# Mutations in a nanobody designed against a Corynebacterium HIT family hydrolase

The target was diadenosine tetraphosphate hydrolase, a HIT family hydrolase from Corynebacterium.

Target sequence: MSSVFTKIINGELPARFVYRDEKCVAFLSIEPLRYGHTLVVPVEEVDKWTDLDPETWAHLNAIALEIGGAINTAFDTPRTGYIIAGFDVPHTHIHLFPAEKMEDYDFAKAFDADATDPAAMDEAAARIRQHLGTDEEGKRN

Starting nanobody, numbered sequentially along the chain: QLQLVESGGGLVQAGGSMRLSCAASRNIRKYEMGWHRQAPGKQRELVAKIIADLADYADSVKGRFTISRDNTKNTVYLQMNSLKVEDTAVYYCAAIGLSGFSSYWGQGTQVTVSS

Folding the sequences together gives this model.
Amino acid sequence: MSSVFTKIINGELPARFVYRDEKCVAFLSIEPLRYGHTLVVPVEEVDKWTDLDPETWAHLNAIALEIGGAINTAFDTPRTGYIIAGFDVPHTHIHLFPAEKMEDYDFAKAFDADATDPAAMDEAAARIRQHLGTDEEGKRN
Amino acid sequence: QLQLVESGGGLVQAGGSMRLSCAASRNIRKYEMGWHRQAPGKQRELVAKIIADLADYADSVKGRFTISRDNTKNTVYLQMNSLKVEDTAVYYCAAIGLSGFSSYWGQGTQVTVSS
């Protein structure tokens, strides 16, 4: 069985992409801690990040660094949060999110998927893409 | 905050059929819904899952089990046909948020297949 993230990568499910290359994608979480919350995901479906090829791991983090900078600038917050959890979807994903304070790391307070404003989600994606120089499919311009 | 309650389990003879239901406390449209099972002394295994209209099945149940959802009733079903003794387990309904943060589980319903 393929993960929900593999279905998103393959175009079977929609997502708001901000980055895409041959090895990884990044798209907005639909249950964000704050608007701008982004998932960085390898194209290869590997459950635990500790089982990734070292080169794939290095690439994911190079992209996470670039997106983390874009989030910090686009949302003007003191920090970009970085977390790998991985208990729910068995496909490695890095959480990047705007963070003002430690309370922003409380996953119990994330928006429910139907509680987000679609226009705010579209705007958040557009801001991140602008700072990355990517199009609506997440490809570099 | 999402509560899931399974029903429909019980005793059935091999070759028989049974339908499980999973009632959700609110809208399930944006979740990946799934059925897992756990036989005594074994690890819990994913049996079937559905997101939108895309269903996936474990090889052990392909062609015998069908997962479906009714979003207007916030309910997920597992139709189990041609049941085998090895299908005996506690069956759990699960909901996983698309972002991968949240998962919710029911308390389970026992299915016992007698020979």

All structures and binding outcomes described here were predicted by a model, and none was measured experimentally.

Step 1. The mutation K30H outperformed the starting design in silico. In the binder's CDR1, Lys30 had rested against target Ala113 and hydrogen-bonded to its backbone. His30 stayed against Ala113 but bonded to target Asp114, which also gained a salt bridge from binder Arg29. The benefit may have come from the fit of a shorter, largely neutral side chain, and not necessarily from the new bonds. K30H was carried forward.

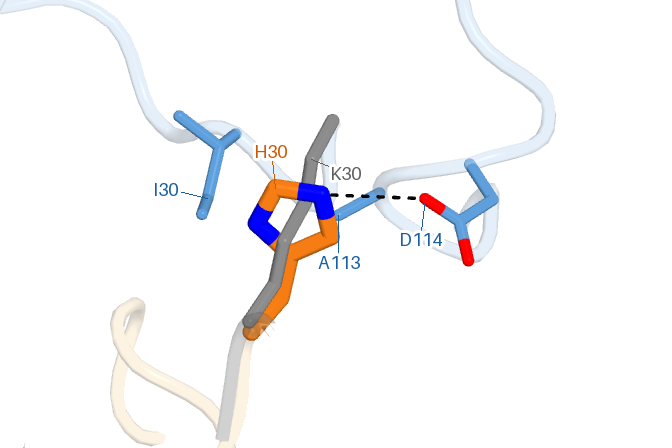
K30H near target Ile30, Ala113 and Asp114, with the old side chain in gray, the new one in orange and the target residues in blue. Throughout, dashed lines are the polar contacts of just the one model drawn; the text counts only contacts that most of the models share.

Step 2. L98K, in CDR3, was strongly disfavored by the calculation relative to the best design so far. Leu98 had nestled against target Val4 and Ile30, whereas lysine only grazed target Glu31. Binder Ser99 and Phe101 also lost their packing against target Ser29 and Leu33, respectively. A charged side chain probably suited this hydrophobic patch poorly, and leucine was retained.

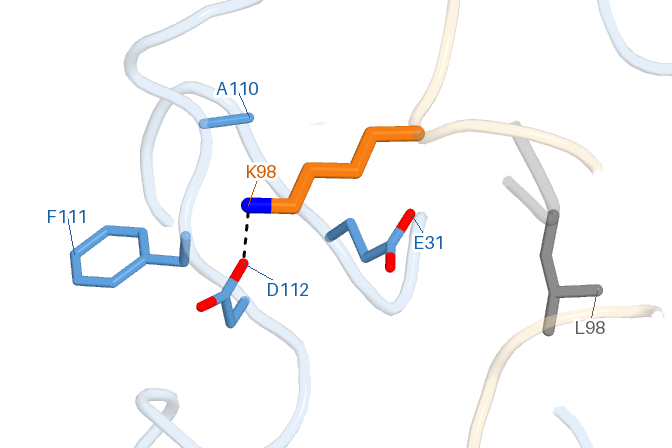
L98K, with the old binder laid onto the new pose, near target Glu31, Ala110, Phe111 and Asp112.

Step 3. The predicted effect of F101R was negative. The CDR3 phenylalanine had lain among target Leu33, His37, His95 and Phe107. Arginine reached Phe107 and Ala110 and hydrogen-bonded to the Phe107 backbone, but left the other residues behind. The new bond apparently did not repay the loss of nonpolar packing, and the mutation was dropped.

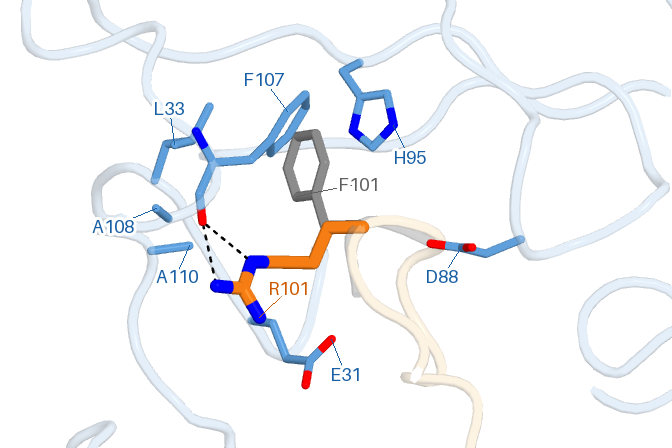
F101R among target Glu31, Leu33, Asp88, His95, Phe107 and Ala110.

Step 4. R29K, in CDR1, left the prediction essentially unchanged. Arg29 had formed a salt bridge with target Asp114, while lysine found no lasting partner. Binder Asn27 picked up a hydrogen bond to Asp114, and binder Ser99 lost its packing against target Ser29. The salt bridge therefore seemed dispensable, but with nothing gained, arginine stayed.

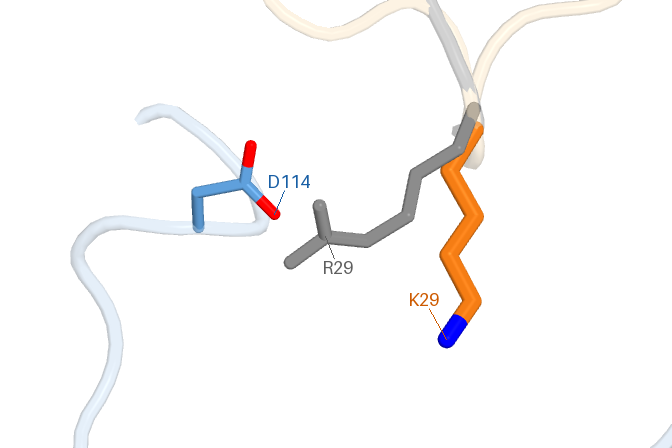
R29K beside target Asp114.

Step 5. I51V was predicted to be harmless but no improvement, and it was not adopted at this step. Both side chains at this CDR2 position touched target Lys7 and Leu13, suggesting that the extra carbon of isoleucine was unnecessary for those contacts. Elsewhere, binder Ser99 gained a backbone hydrogen bond to target Glu31.

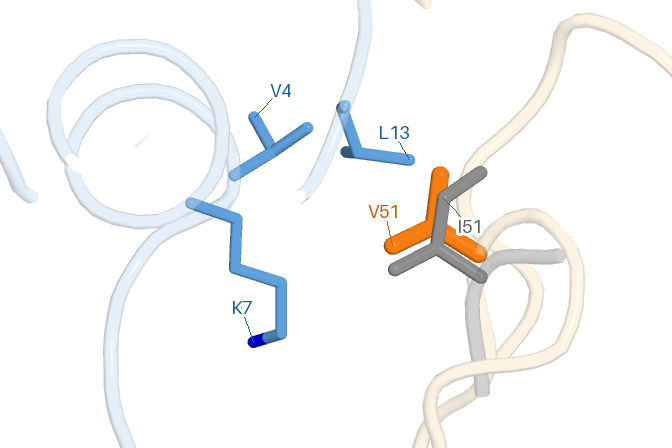
I51V near target Val4, Lys7 and Leu13.

Step 6. The calculation was indifferent to L54I, also in CDR2. Isoleucine lay against target Lys7, Glu12 and Leu13, as leucine had. The two residues share size and hydrophobicity, and this surface appeared insensitive to their different branching. Leu54 remained.

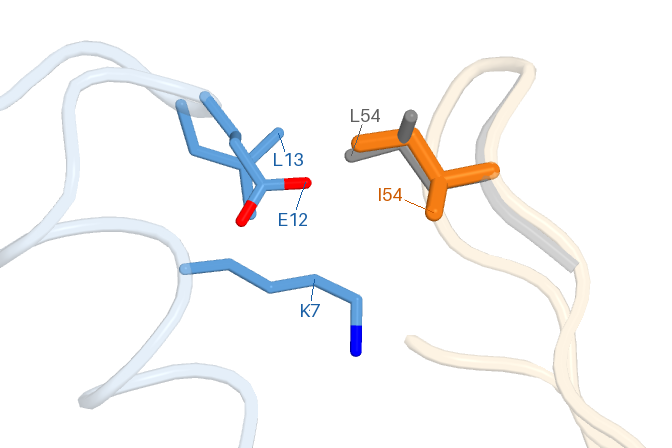
L54I alongside target Lys7, Glu12 and Leu13.

Step 7. G100S performed about as well in silico as the best design so far and was set aside. In CDR3, glycine had brushed target Asp88, Val89 and His93, and serine made similarly faint contact with Glu31 and Asp88. Binder Asn27 gained a hydrogen bond to target Asp114, and binder Leu98 and Ser99 gained backbone bonds to Glu31. These gains may have been offset by packing lost between Ser99 and target Ser29, and between binder Phe101 and target Leu33 and His37.

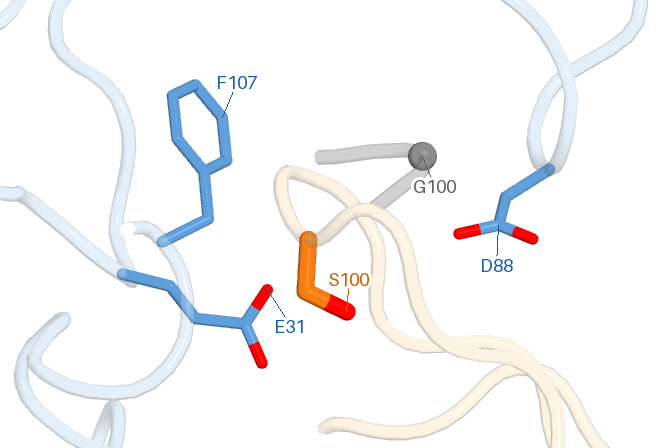
G100S, with the old binder laid onto the new pose, near target Glu31, Asp88 and Phe107.

Step 8. With Y57I, the nanobody was neither more nor less likely to bind, by the model. Tyrosine and isoleucine at this CDR2 position each only skimmed target Met1, so the aromatic ring probably had little to contribute at the interface. The mutation was not kept.

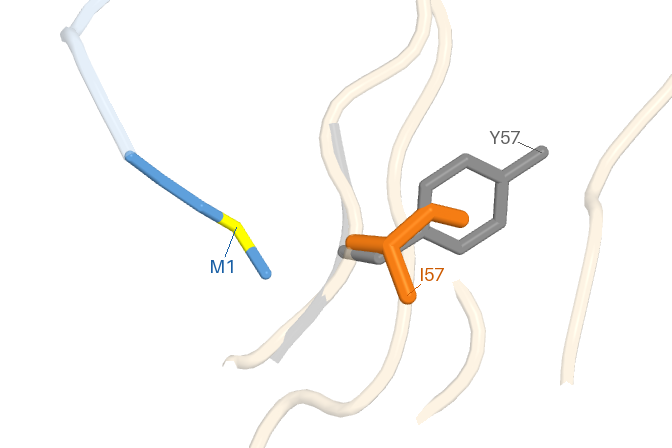
Y57I beside target Met1.

Step 9. F101I was favored by the calculation and joined K30H in the best design so far. Phenylalanine had contacted target Leu33, His37, His95 and Phe107, whereas isoleucine settled against Glu31 and Phe107. Binder Ser99 also gained a backbone hydrogen bond to Glu31. Together with the arginine result, this suggested that the site preferred a hydrophobic side chain, and that a compact, branched one let CDR3 sit better than a ring did.

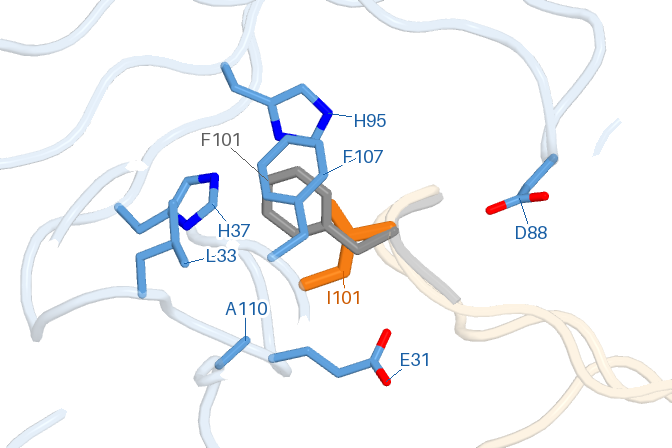
F101I among target Glu31, Leu33, His37, His95, Phe107 and Ala110.

Step 10. I51V, now made in the K30H/F101I design, had a positive predicted effect and was carried forward. Valine again preserved the contacts with target Lys7 and Leu13. Binder Ile101 gained packing against target Ala110, while binder Ser99 and Ser102 lost backbone hydrogen bonds to target Glu31 and Asp88, respectively. These shifts did not clearly explain the gain, but the contrast with step 5 suggested that a mutation's value can depend on the rest of the sequence.

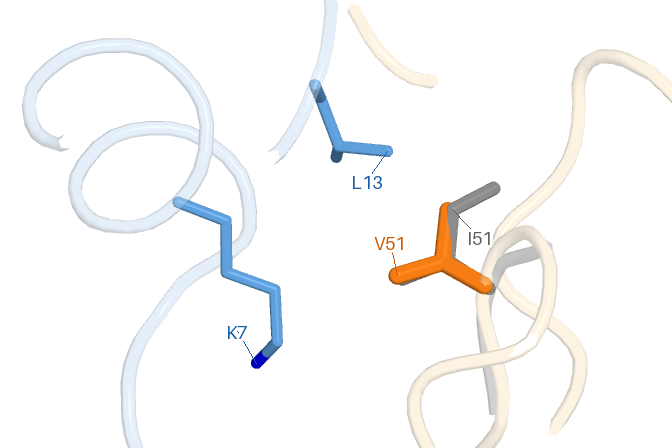
I51V near target Lys7 and Leu13.

Step 11. S102E underperformed the best design so far in silico and was discarded. The CDR3 serine had hydrogen-bonded to target Glu31, whereas glutamate made only a backbone bond to target Asp88. Binder Ser99 gained contacts with Glu31, but binder Leu98 parted from target Val4, and binder Ile101 from target His95 and Ala110. A longer, negative side chain near these acidic residues plausibly disturbed the loop.

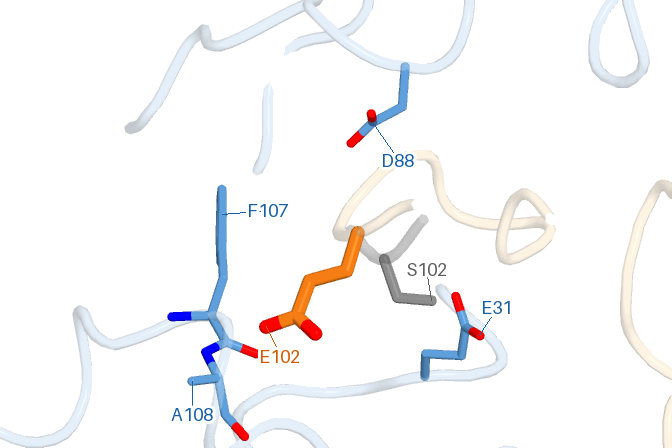
S102E near target Glu31, Asp88, Phe107 and Ala108.

Step 12. The predicted effect of H30L was neutral. Binder His30 had by now been touching target Ile30 and Ala113 and hydrogen-bonding to Asp114, while leucine kept only the Ala113 contact. The hydrogen bond thus appeared inessential, and histidine's earlier advantage may have lain in replacing the long, charged lysine. His30 was retained.

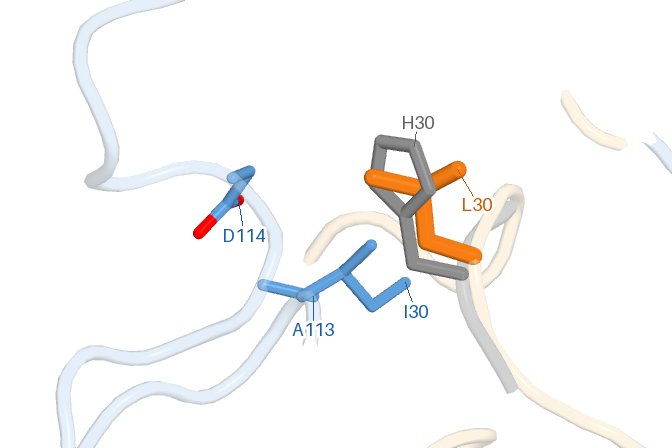
H30L near target Ile30, Ala113 and Asp114.

Step 13. D56T made the nanobody far less likely to bind, by the model, and was rejected. In CDR2, Asp56 had leaned on target Met1 and formed a salt bridge with target Lys7. Threonine kept the Met1 contact but had no charge to pair with the lysine, a likely cause of the decline. Binder Leu54 also lost contact with target Leu13, as did binder Ile101 with target His95 and Ala110.

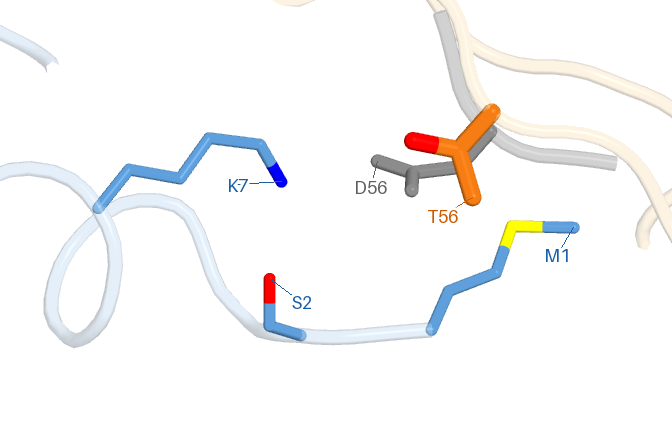
D56T beside target Met1, Ser2 and Lys7.

Step 14. R29K, repeated in the K30H/I51V/F101I design, again made no appreciable difference to the calculation and was not kept. The salt bridge to target Asp114 disappeared, and lysine formed no stable contact. This time no new bond arose elsewhere, strengthening the inference that this bridge contributed little.

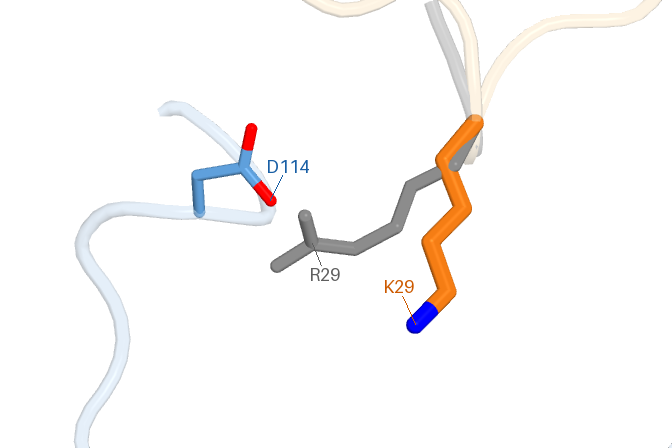
R29K beside target Asp114.

Step 15. D56L was predicted to be very harmful. Like threonine, leucine maintained contact with target Met1 but forfeited the salt bridge to Lys7, and binder Ile101 again withdrew from target His95 and Ala110. New hydrogen bonds from binder Ser99 and Ser102 did not compensate. Since polar and hydrophobic replacements both fared badly, the negative charge was probably what mattered. Asp56 stayed.

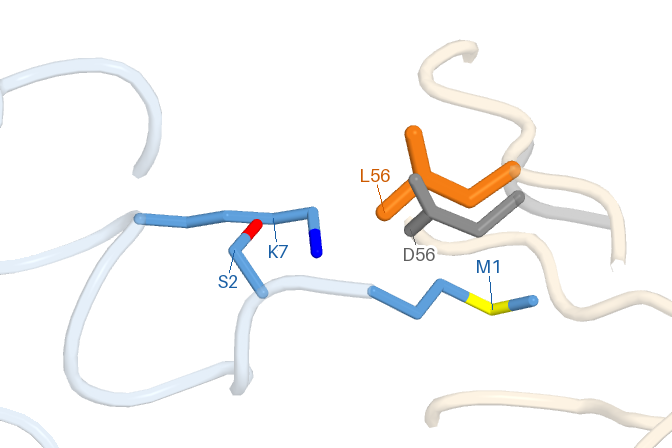
D56L beside target Met1, Ser2 and Lys7.

Step 16. K49L, in CDR2, underperformed by a wide margin in silico and was dropped. Lys49 had lain against target Met1 and hydrogen-bonded to the backbone of target Ser2, despite sitting near the like charge of target Lys7. Leucine removed that potential repulsion and kept the Met1 contact, but its side chain could not donate a hydrogen bond. The bond was apparently worth more than the repulsion cost.

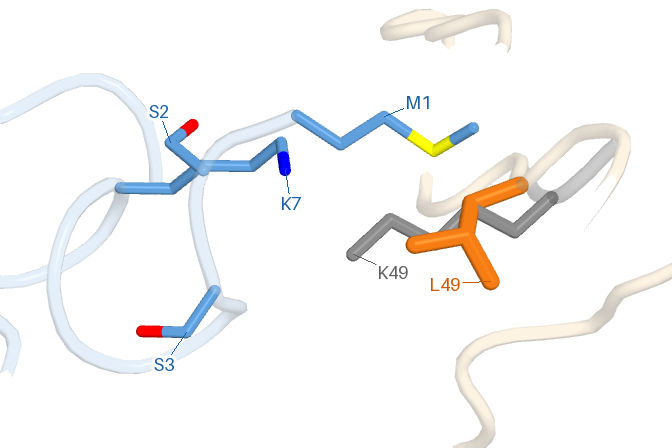
K49L near target Met1, Ser2, Ser3 and Lys7.

The best design overall was K30H/I51V/F101I, which far outperformed the starting nanobody in silico and had a confidently predicted interface.

Final sequence: QLQLVESGGGLVQAGGSMRLSCAASRNIRHYEMGWHRQAPGKQRELVAKIVADLADYADSVKGRFTISRDNTKNTVYLQMNSLKVEDTAVYYCAAIGLSGISSYWGQGTQVTVSS

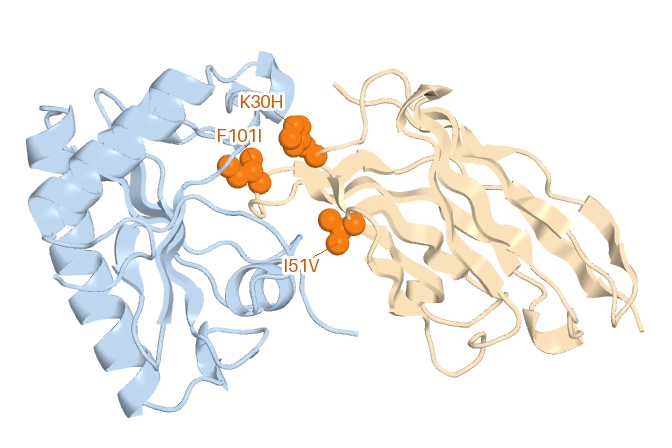
The whole final complex, with the target in pale blue, the binder in pale orange and the side chains that differ from the start as orange spheres.

Against the target's N-terminal segment, the predictions favored specific polar partners in CDR2: Asp56 for target Lys7, and Lys49 for the backbone of target Ser2. Beside them, aliphatic residues at binder positions 51 and 54 covered target Lys7 and Leu13, with valine preferred at 51 once Ile101 was present. In CDR3, the model favored Leu98 against target Val4 and Ile30, a compact hydrophobic Ile101 against target Glu31, His37, His95, Phe107 and Ala110, and a small polar Ser102 bonded to Glu31. CDR1 was more permissive: histidine or leucine served at position 30, and the Arg29 salt bridge appeared optional. The changes to avoid, by these predictions, were positive charges at binder positions 98 and 101, an acidic residue at 102, and replacements that removed the polar interactions of Lys49 or Asp56.